The target is canine interleukin-4.

Target sequence: HNFNITIKEIIKMLNILTARNDSCMELTVKDVFTAPKNTSDKEIFCRAATVLRQIYTHNCSNRYLRGLYRNLSSMANKTCSMNEIKKSTLKDFLERLKVIMQKKYYRH

Starting minibinder sequence: MSETEKRLRELGSKIGSDNYTQEEAMELIRILSELMEKDEPVPFDVVDEMMDELSVDKAREVIEMAKKAGKTKLARVMENILKDRLQ

Co-folded model of the target and the binder:
Amino acid sequence: HNFNITIKEIIKMLNILTARNDSCMELTVKDVFTAPKNTSDKEIFCRAATVLRQIYTHNCSNRYLRGLYRNLSSMANKTCSMNEIKKSTLKDFLERLKVIMQKKYYRH
Amino acid sequence: MSETEKRLRELGSKIGSDNYTQEEAMELIRILSELMEKDEPVPFDVVDEMMDELSVDKAREVIEMAKKAGKTKLARVMENILKDRLQ
């Protein structure tokens, strides 16, 4: 329930996921995740959770991805803007998310 | 939290703790399937926790209930969670 502890857990899961050669990493997702300037942390988490929710309906609900989704969901706003921006692979999305989470963790 | 999400969390908790009636399991299945059909946000963390808490045998029973009700999309979501758990 501590922000920094949760961010550290998210980064740990992202490191594991992005190091794996998992067929799910090639999954094409509807990527509503952006990291625009002046977006609140809660909004960023909500958009990231929205992208990850797709793992459940595309047969990619492994333990690490499910854990990541639950952590992001717990930190998110109840609702967020759902503009479909582009299609990405799950791996590309996770790499972008990792960079953003690392910046948040080290900026304290 | 919406009234529907509150009900799903209540049902998921009862099912995960093996303290549910067949009617309650069917209610959860119907509500989840309806959300999936309407392309509305589904609280998959409820399903996830429920399927992790249930015994393997009980998880299979809930999956079969969904299949018998014709809710094959939801049944597949639950099957994939259980399959990962067993690996």

All structures and effects on binding described here are computed predictions, not laboratory measurements.

## Round 1

Q: Weaker or stronger: what is predicted for the binder with V77->I?

A: Neither, so the starting design remains the reference. In the binder's fifth helix, V77 rests against target Y56. Isoleucine, one carbon larger, keeps that contact and also reaches target T57. Elsewhere, binder D39 gains a salt bridge to target K30 while binder D48 loses one to target R70, so gains and losses may cancel.

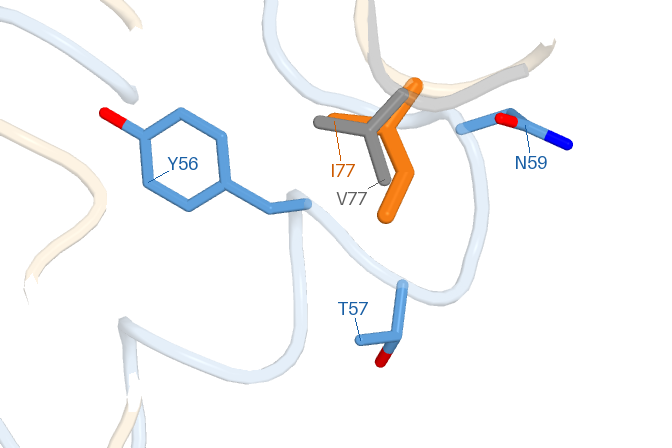
V77->I, with the old side chain in gray, the new one in orange and target Y56, T57 and N59 in blue. Each close-up shows one of several predicted models, with close polar atoms joined by dashes; some don't hold up in repeat predictions, and the text doesn't count them.

## Round 2

Q: Does the variant with V42->F, E49->I, E61->D and I81->V gain or lose predicted affinity?

A: It loses predicted affinity, and the reference stays. Binder I81 lies against target Y56 and R66, which the shorter valine may reach less well. Binder V42 and E49 only graze the target, and E61 has no lasting contact. The variant cannot be placed reliably, leaving the cause open.

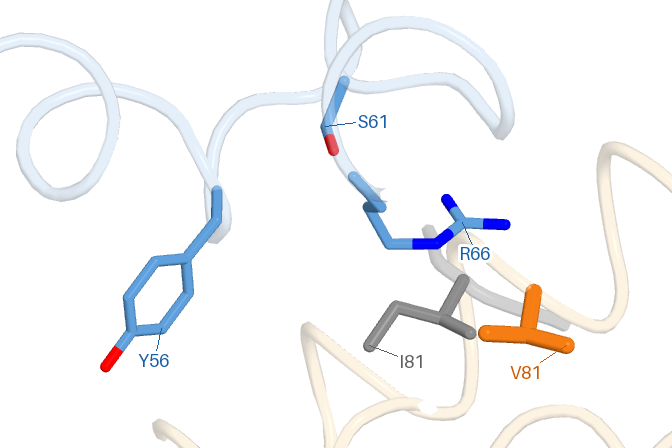
I81->V beside target Y56, S61 and R66.

## Round 3

Q: What is the net effect on modelled binding of V56->P, E61->A, V62->A and V77->I?

A: A large predicted loss, so none is kept. Binder positions 56, 61 and 62 sit in the fourth helix without steadily touching the target, and V77->I alone is neutral. No trustworthy complex emerges, so contacts offer no explanation. Proline may disrupt that helix, since it lacks the backbone NH used in helical hydrogen bonds.

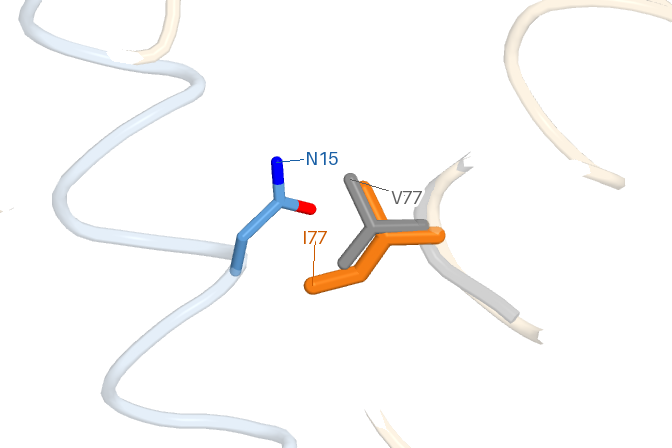
V77->I near target N15, with the old binder laid onto the new pose.

## Round 4

Q: Up, down or flat: predicted binding after D52->Y, R76->N, N80->Y and I81->T?

A: Far down, and the reference stands. In it, binder D52 forms a salt bridge with target R66, N80 hydrogen-bonds to target N59, which R76 brushes, and I81 leans on target Y56 and R66. The variant's placement is uncertain, but removing the charge and replacing a small amide with a bulky ring could undo the polar pairings.

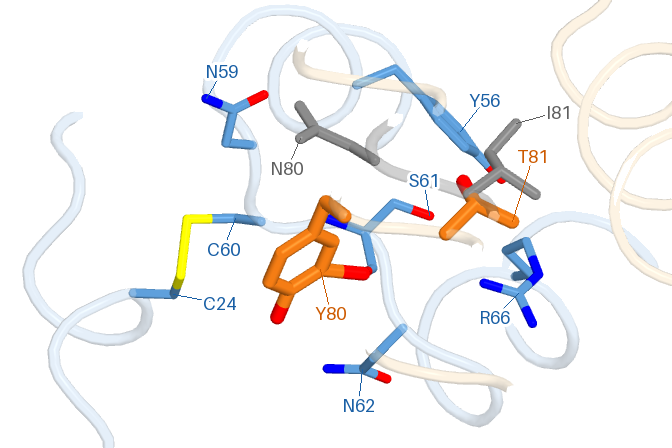
N80->Y and I81->T among target residues including Y56, N59, S61 and R66.

## Round 5

Q: Do D45->E, E61->K, V77->I and D84->Q add up to a gain in affinity?

A: Yes, predicted affinity improves greatly, and this variant becomes the reference. In the binder's third helix, position 45 trades contact with target R70 for a hydrogen bond to target S73. Binder I77 again adds target T57, while K61 makes no steady contact. In the fifth helix, neutral Q84 gives up aspartate's bonds to target R66 and the R63 backbone, hydrogen-bonding to target N59 and lying against S61 and N62.

The whole binder shifts, so that its D39 pairs with target R53 and its P41 makes a backbone hydrogen bond to target Y69. This new seating may explain the gain, though no single change can be credited.

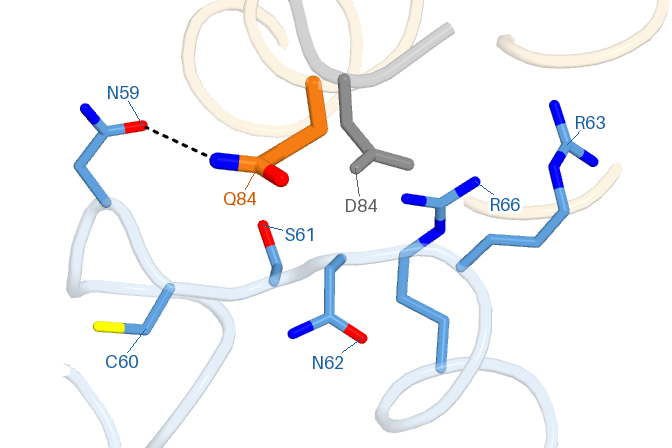
D84->Q beside target N59, S61, N62, R63 and R66.

## Round 6

Q: Claim: I29->L, P43->A, V62->A and I81->Q make a better binder than the reference. Agree or disagree?

A: Agree, it is predicted to bind better, and all four changes carry forward. Of these binder positions, only 81 steadily touches the target: glutamine stays against target R66 but leaves Y56. Binder K73 and R76 settle onto target T57, while D39, P41 and E45 lose hydrogen bonds. A polar residue may suit the neighboring arginine, although the other changes could act through the binder's fold.

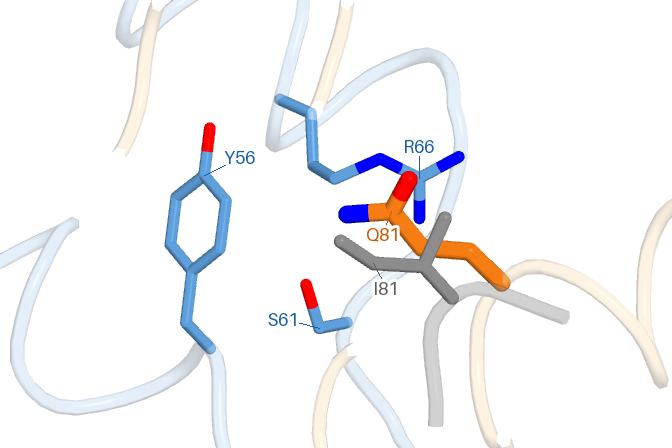
I81->Q with target Y56, S61 and R66.

## Round 7

Q: Weaker or stronger: the binder with E37->K, D39->G, Q81->V and Q84->D?

A: Much weaker in the prediction, so the reference holds. Glycine at binder loop position 39 loses the salt bridge to target R53, making backbone hydrogen bonds to target Y69 and S73 instead. Binder K37 brings a like charge to the edge of that arginine. Binder V81 still touches target R66 and D84 forms a salt bridge with it, but D48 loses its hydrogen bond to target Y56. The new bonds apparently fail to cover the losses.

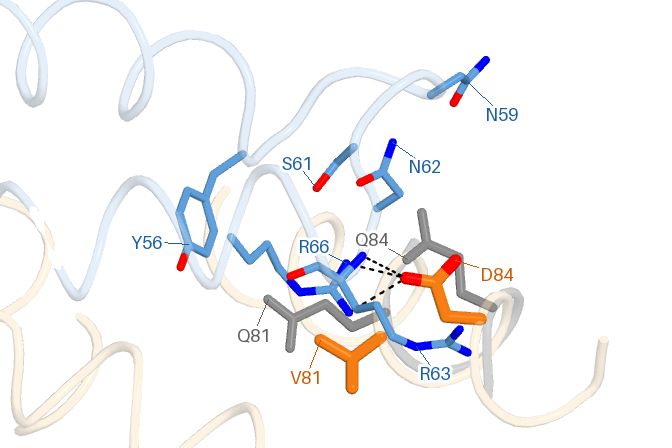
Q84->D and Q81->V near target Y56, N62, R63 and R66.

## Round 8

Q: With D39->W, D48->Y, E49->Q and N80->Q, does the binder gain or lose affinity?

A: It loses a great deal of predicted affinity, and the changes are dropped. In the reference, binder D39, D48 and E49 pair with target R53, R66 and R70, respectively, while N80 hydrogen-bonds to the target backbone. The new contacts are unresolved, but stripping acids from opposite an arginine-rich surface is a plausible cause.

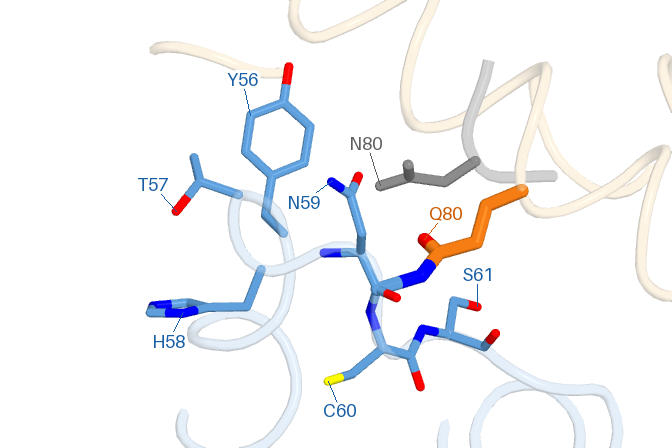
N80->Q beside target Y56, T57, H58 and N59.

## Round 9

Q: What is the net effect of giving the reference S17->E, D39->G, K73->L and Q84->D?

A: A large net loss in predicted binding, so nothing carries forward. Binder S17 has no regular contact, but D39 pairs with target R53, K73 touches target T57, and Q84 hydrogen-bonds to target S61 and R66. The variant finds no dependable position. It shares D39->G and Q84->D with round 7, which casts suspicion on them without isolating either.

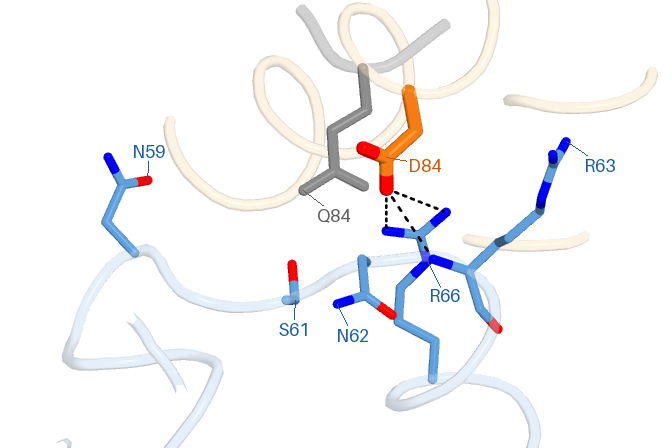
Q84->D with target S61, N62, R63 and R66.

## Round 10

Q: Up, down or flat: computed binding after Q81->D?

A: Up, and this lone change enters the reference. Binder Q81 presses on target R66, whereas the shorter aspartate only skims target R63 and R66. Binder D48 now lies against R66, I77 makes a backbone hydrogen bond to it, and P41 regains its bond to target Y69, though Q84 loses its hydrogen bonds. A small acid may complement the nearby arginines while leaving its neighbors room to settle.

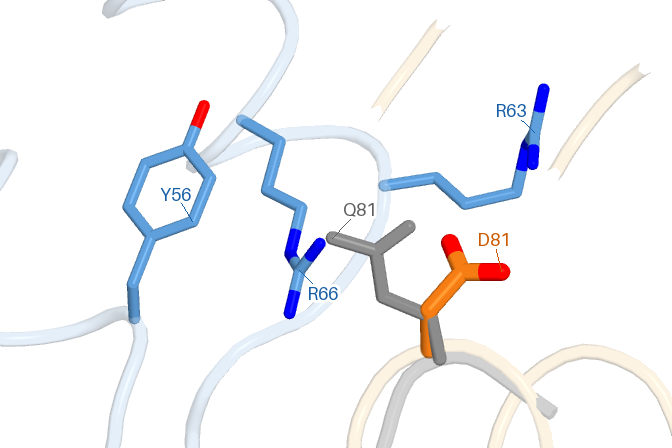
Q81->D beside target Y56, R63 and R66.

## Round 11

Q: Is the combination of D39->H, D48->F, I77->Y and N80->S expected to raise affinity?

A: No, it sharply reduces predicted affinity, and the reference is retained. The binder shifts, and its H39 and S80 lose steady contact with the target. Binder F48 lies against target Y56, S61 and R66 but cannot form aspartate's salt bridges or hydrogen bond. Binder Y77 leaves target Y56 and T57 and merely brushes N59. Here, ring contacts seem a poor substitute for the polar network.

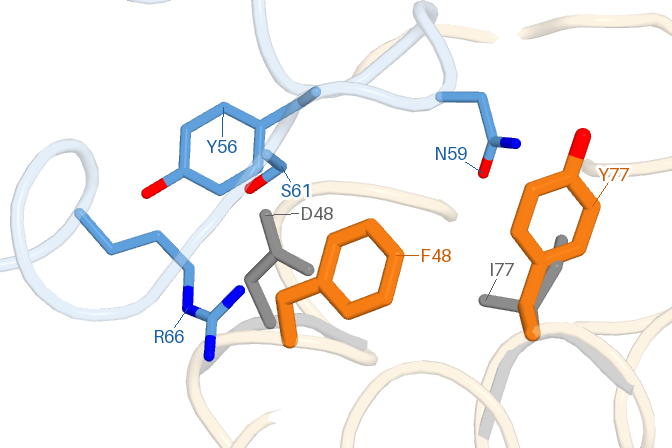
D48->F and I77->Y near target Y56, N59, S61 and R66, with the old binder laid onto the new pose.

## Round 12

Q: Claim: P41->W, R76->Q, I77->D and D81->E improve on the reference. Agree or disagree?

A: Disagree; the variant is predicted to bind far worse and is set aside. In the reference, binder P41 bonds to target Y69, R76 and I77 meet target T57, and D81 makes only glancing contact. No reliable arrangement replaces this. One possible cost is that D77 puts a charge where isoleucine covers the ring of target Y56.

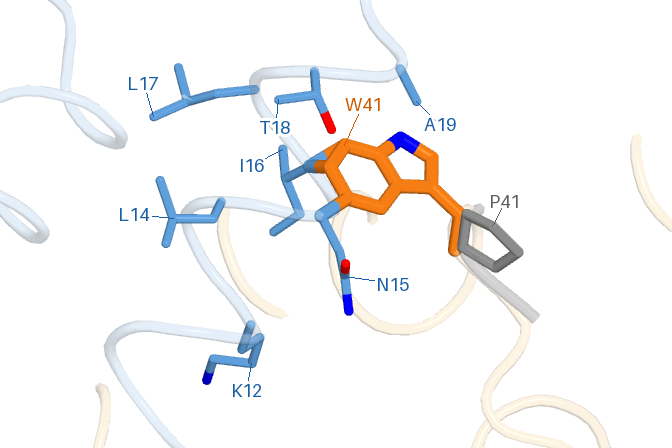
P41->W near target N15, I16 and A19, with the old binder superimposed on the new pose.

## Round 13

Q: Weaker or stronger: the modelled binder with D39->E, D48->W, I77->E and N80->T?

A: Far weaker by prediction, leaving the reference in place. Binder D48 links target Y56, R66 and R70 through a carboxylate that tryptophan lacks. Binder E39 keeps its charge, but E77 adds one at a hydrophobic contact, and T80 may not reach the target backbone at Y56, T57 and H58 as asparagine does. These are inferences, because the new complex is too uncertain to read.

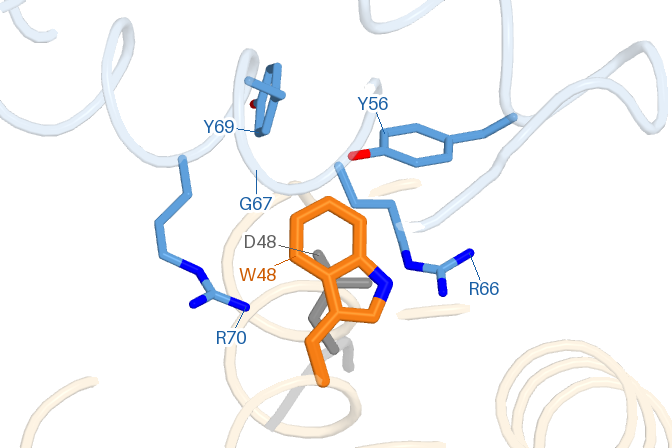
D48->W with target Y56, R66, Y69 and R70.

## Round 14

Q: Does the variant carrying S13->E, K73->D, I77->Y and D81->V gain or lose affinity?

A: It loses predicted affinity heavily and is discarded. Binder S13 has no steady partner on the target, while K73 and I77 both rest on target T57. Tyrosine may be too bulky at position 77, and V81 removes the aspartate favored in round 10. Without a convincing placement, the contacts cannot separate these possibilities.

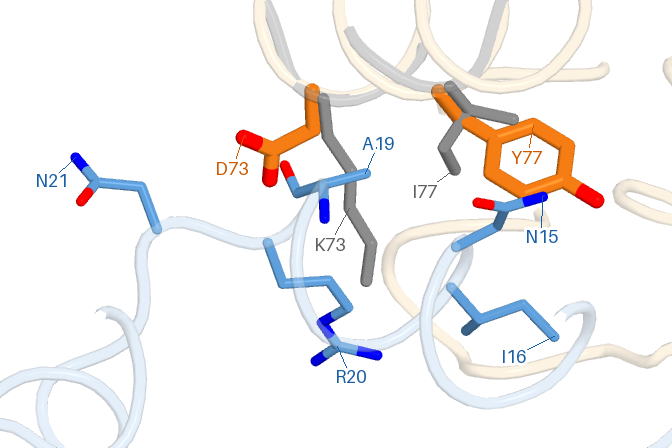
I77->Y and K73->D near target N15, A19 and R20, with the old binder overlaid on the new pose.

## Round 15

Q: What is the net effect on binding of A62->V, I77->V, D81->I and Q84->D?

A: A predicted net loss, so the reference is unchanged. All four changes restore starting residues. Binder V62 still lacks steady contact, V77 keeps target Y56 and T57, I81 returns to target Y56 and R66, and D84 recovers its salt bridge to R66. However, binder P41 and F44 lose target Y69. Local gains seem to come at the expense of the third helix's fit.

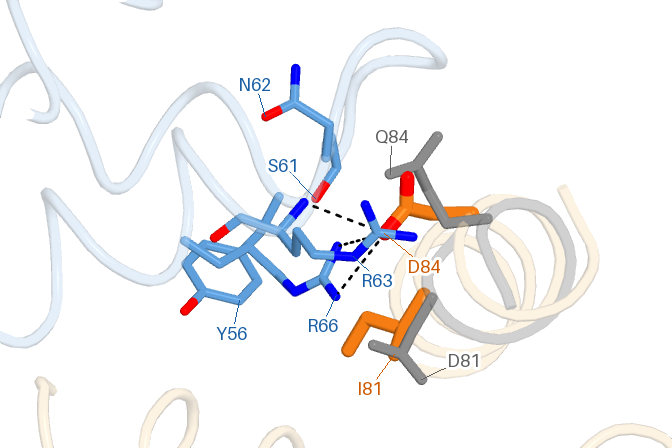
Q84->D and D81->I beside target Y56, N62, R63 and R66.

## What the target asks of a binder

The best design overall comes from round 10 and is predicted to bind far better than the start. It carries I29->L, P43->A, D45->E, E61->K, V62->A, V77->I, I81->D and D84->Q.

Final sequence: MSETEKRLRELGSKIGSDNYTQEEAMELLRILSELMEKDEPVAFEVVDEMMDELSVDKARKAIEMAKKAGKTKLARIMENDLKQRLQ

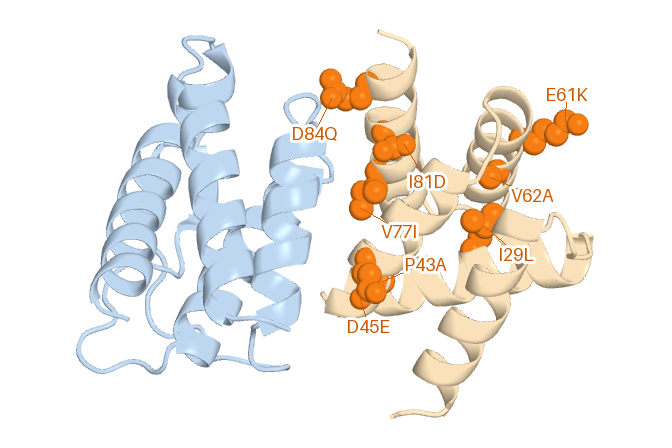
The final complex, with the target in pale blue, the binder in pale orange and side chains that differ from the start as orange spheres.

The predictions favor acids facing the target's arginines: binder D39 with target R53, D48 with target R66 and R70, and D52 with target R63. A short acid also suits binder position 81, the only gain traced to a single change.

They also favor hydrophobic cover for target Y56, supplied by the binder's aromatic F44 and a branched aliphatic residue at 77. Around these, binder P41 bonds to target Y69, the long K73 and R76 side chains rest on target T57, and the amides N80 and Q84 meet the target loop that follows Y56.

The modelled losses argue against removing the acids at binder positions 39 and 48, placing an acid or a large ring at 77, replacing N80, or restoring D84. Each of these warnings is tentative, since it rests on changes made in combination.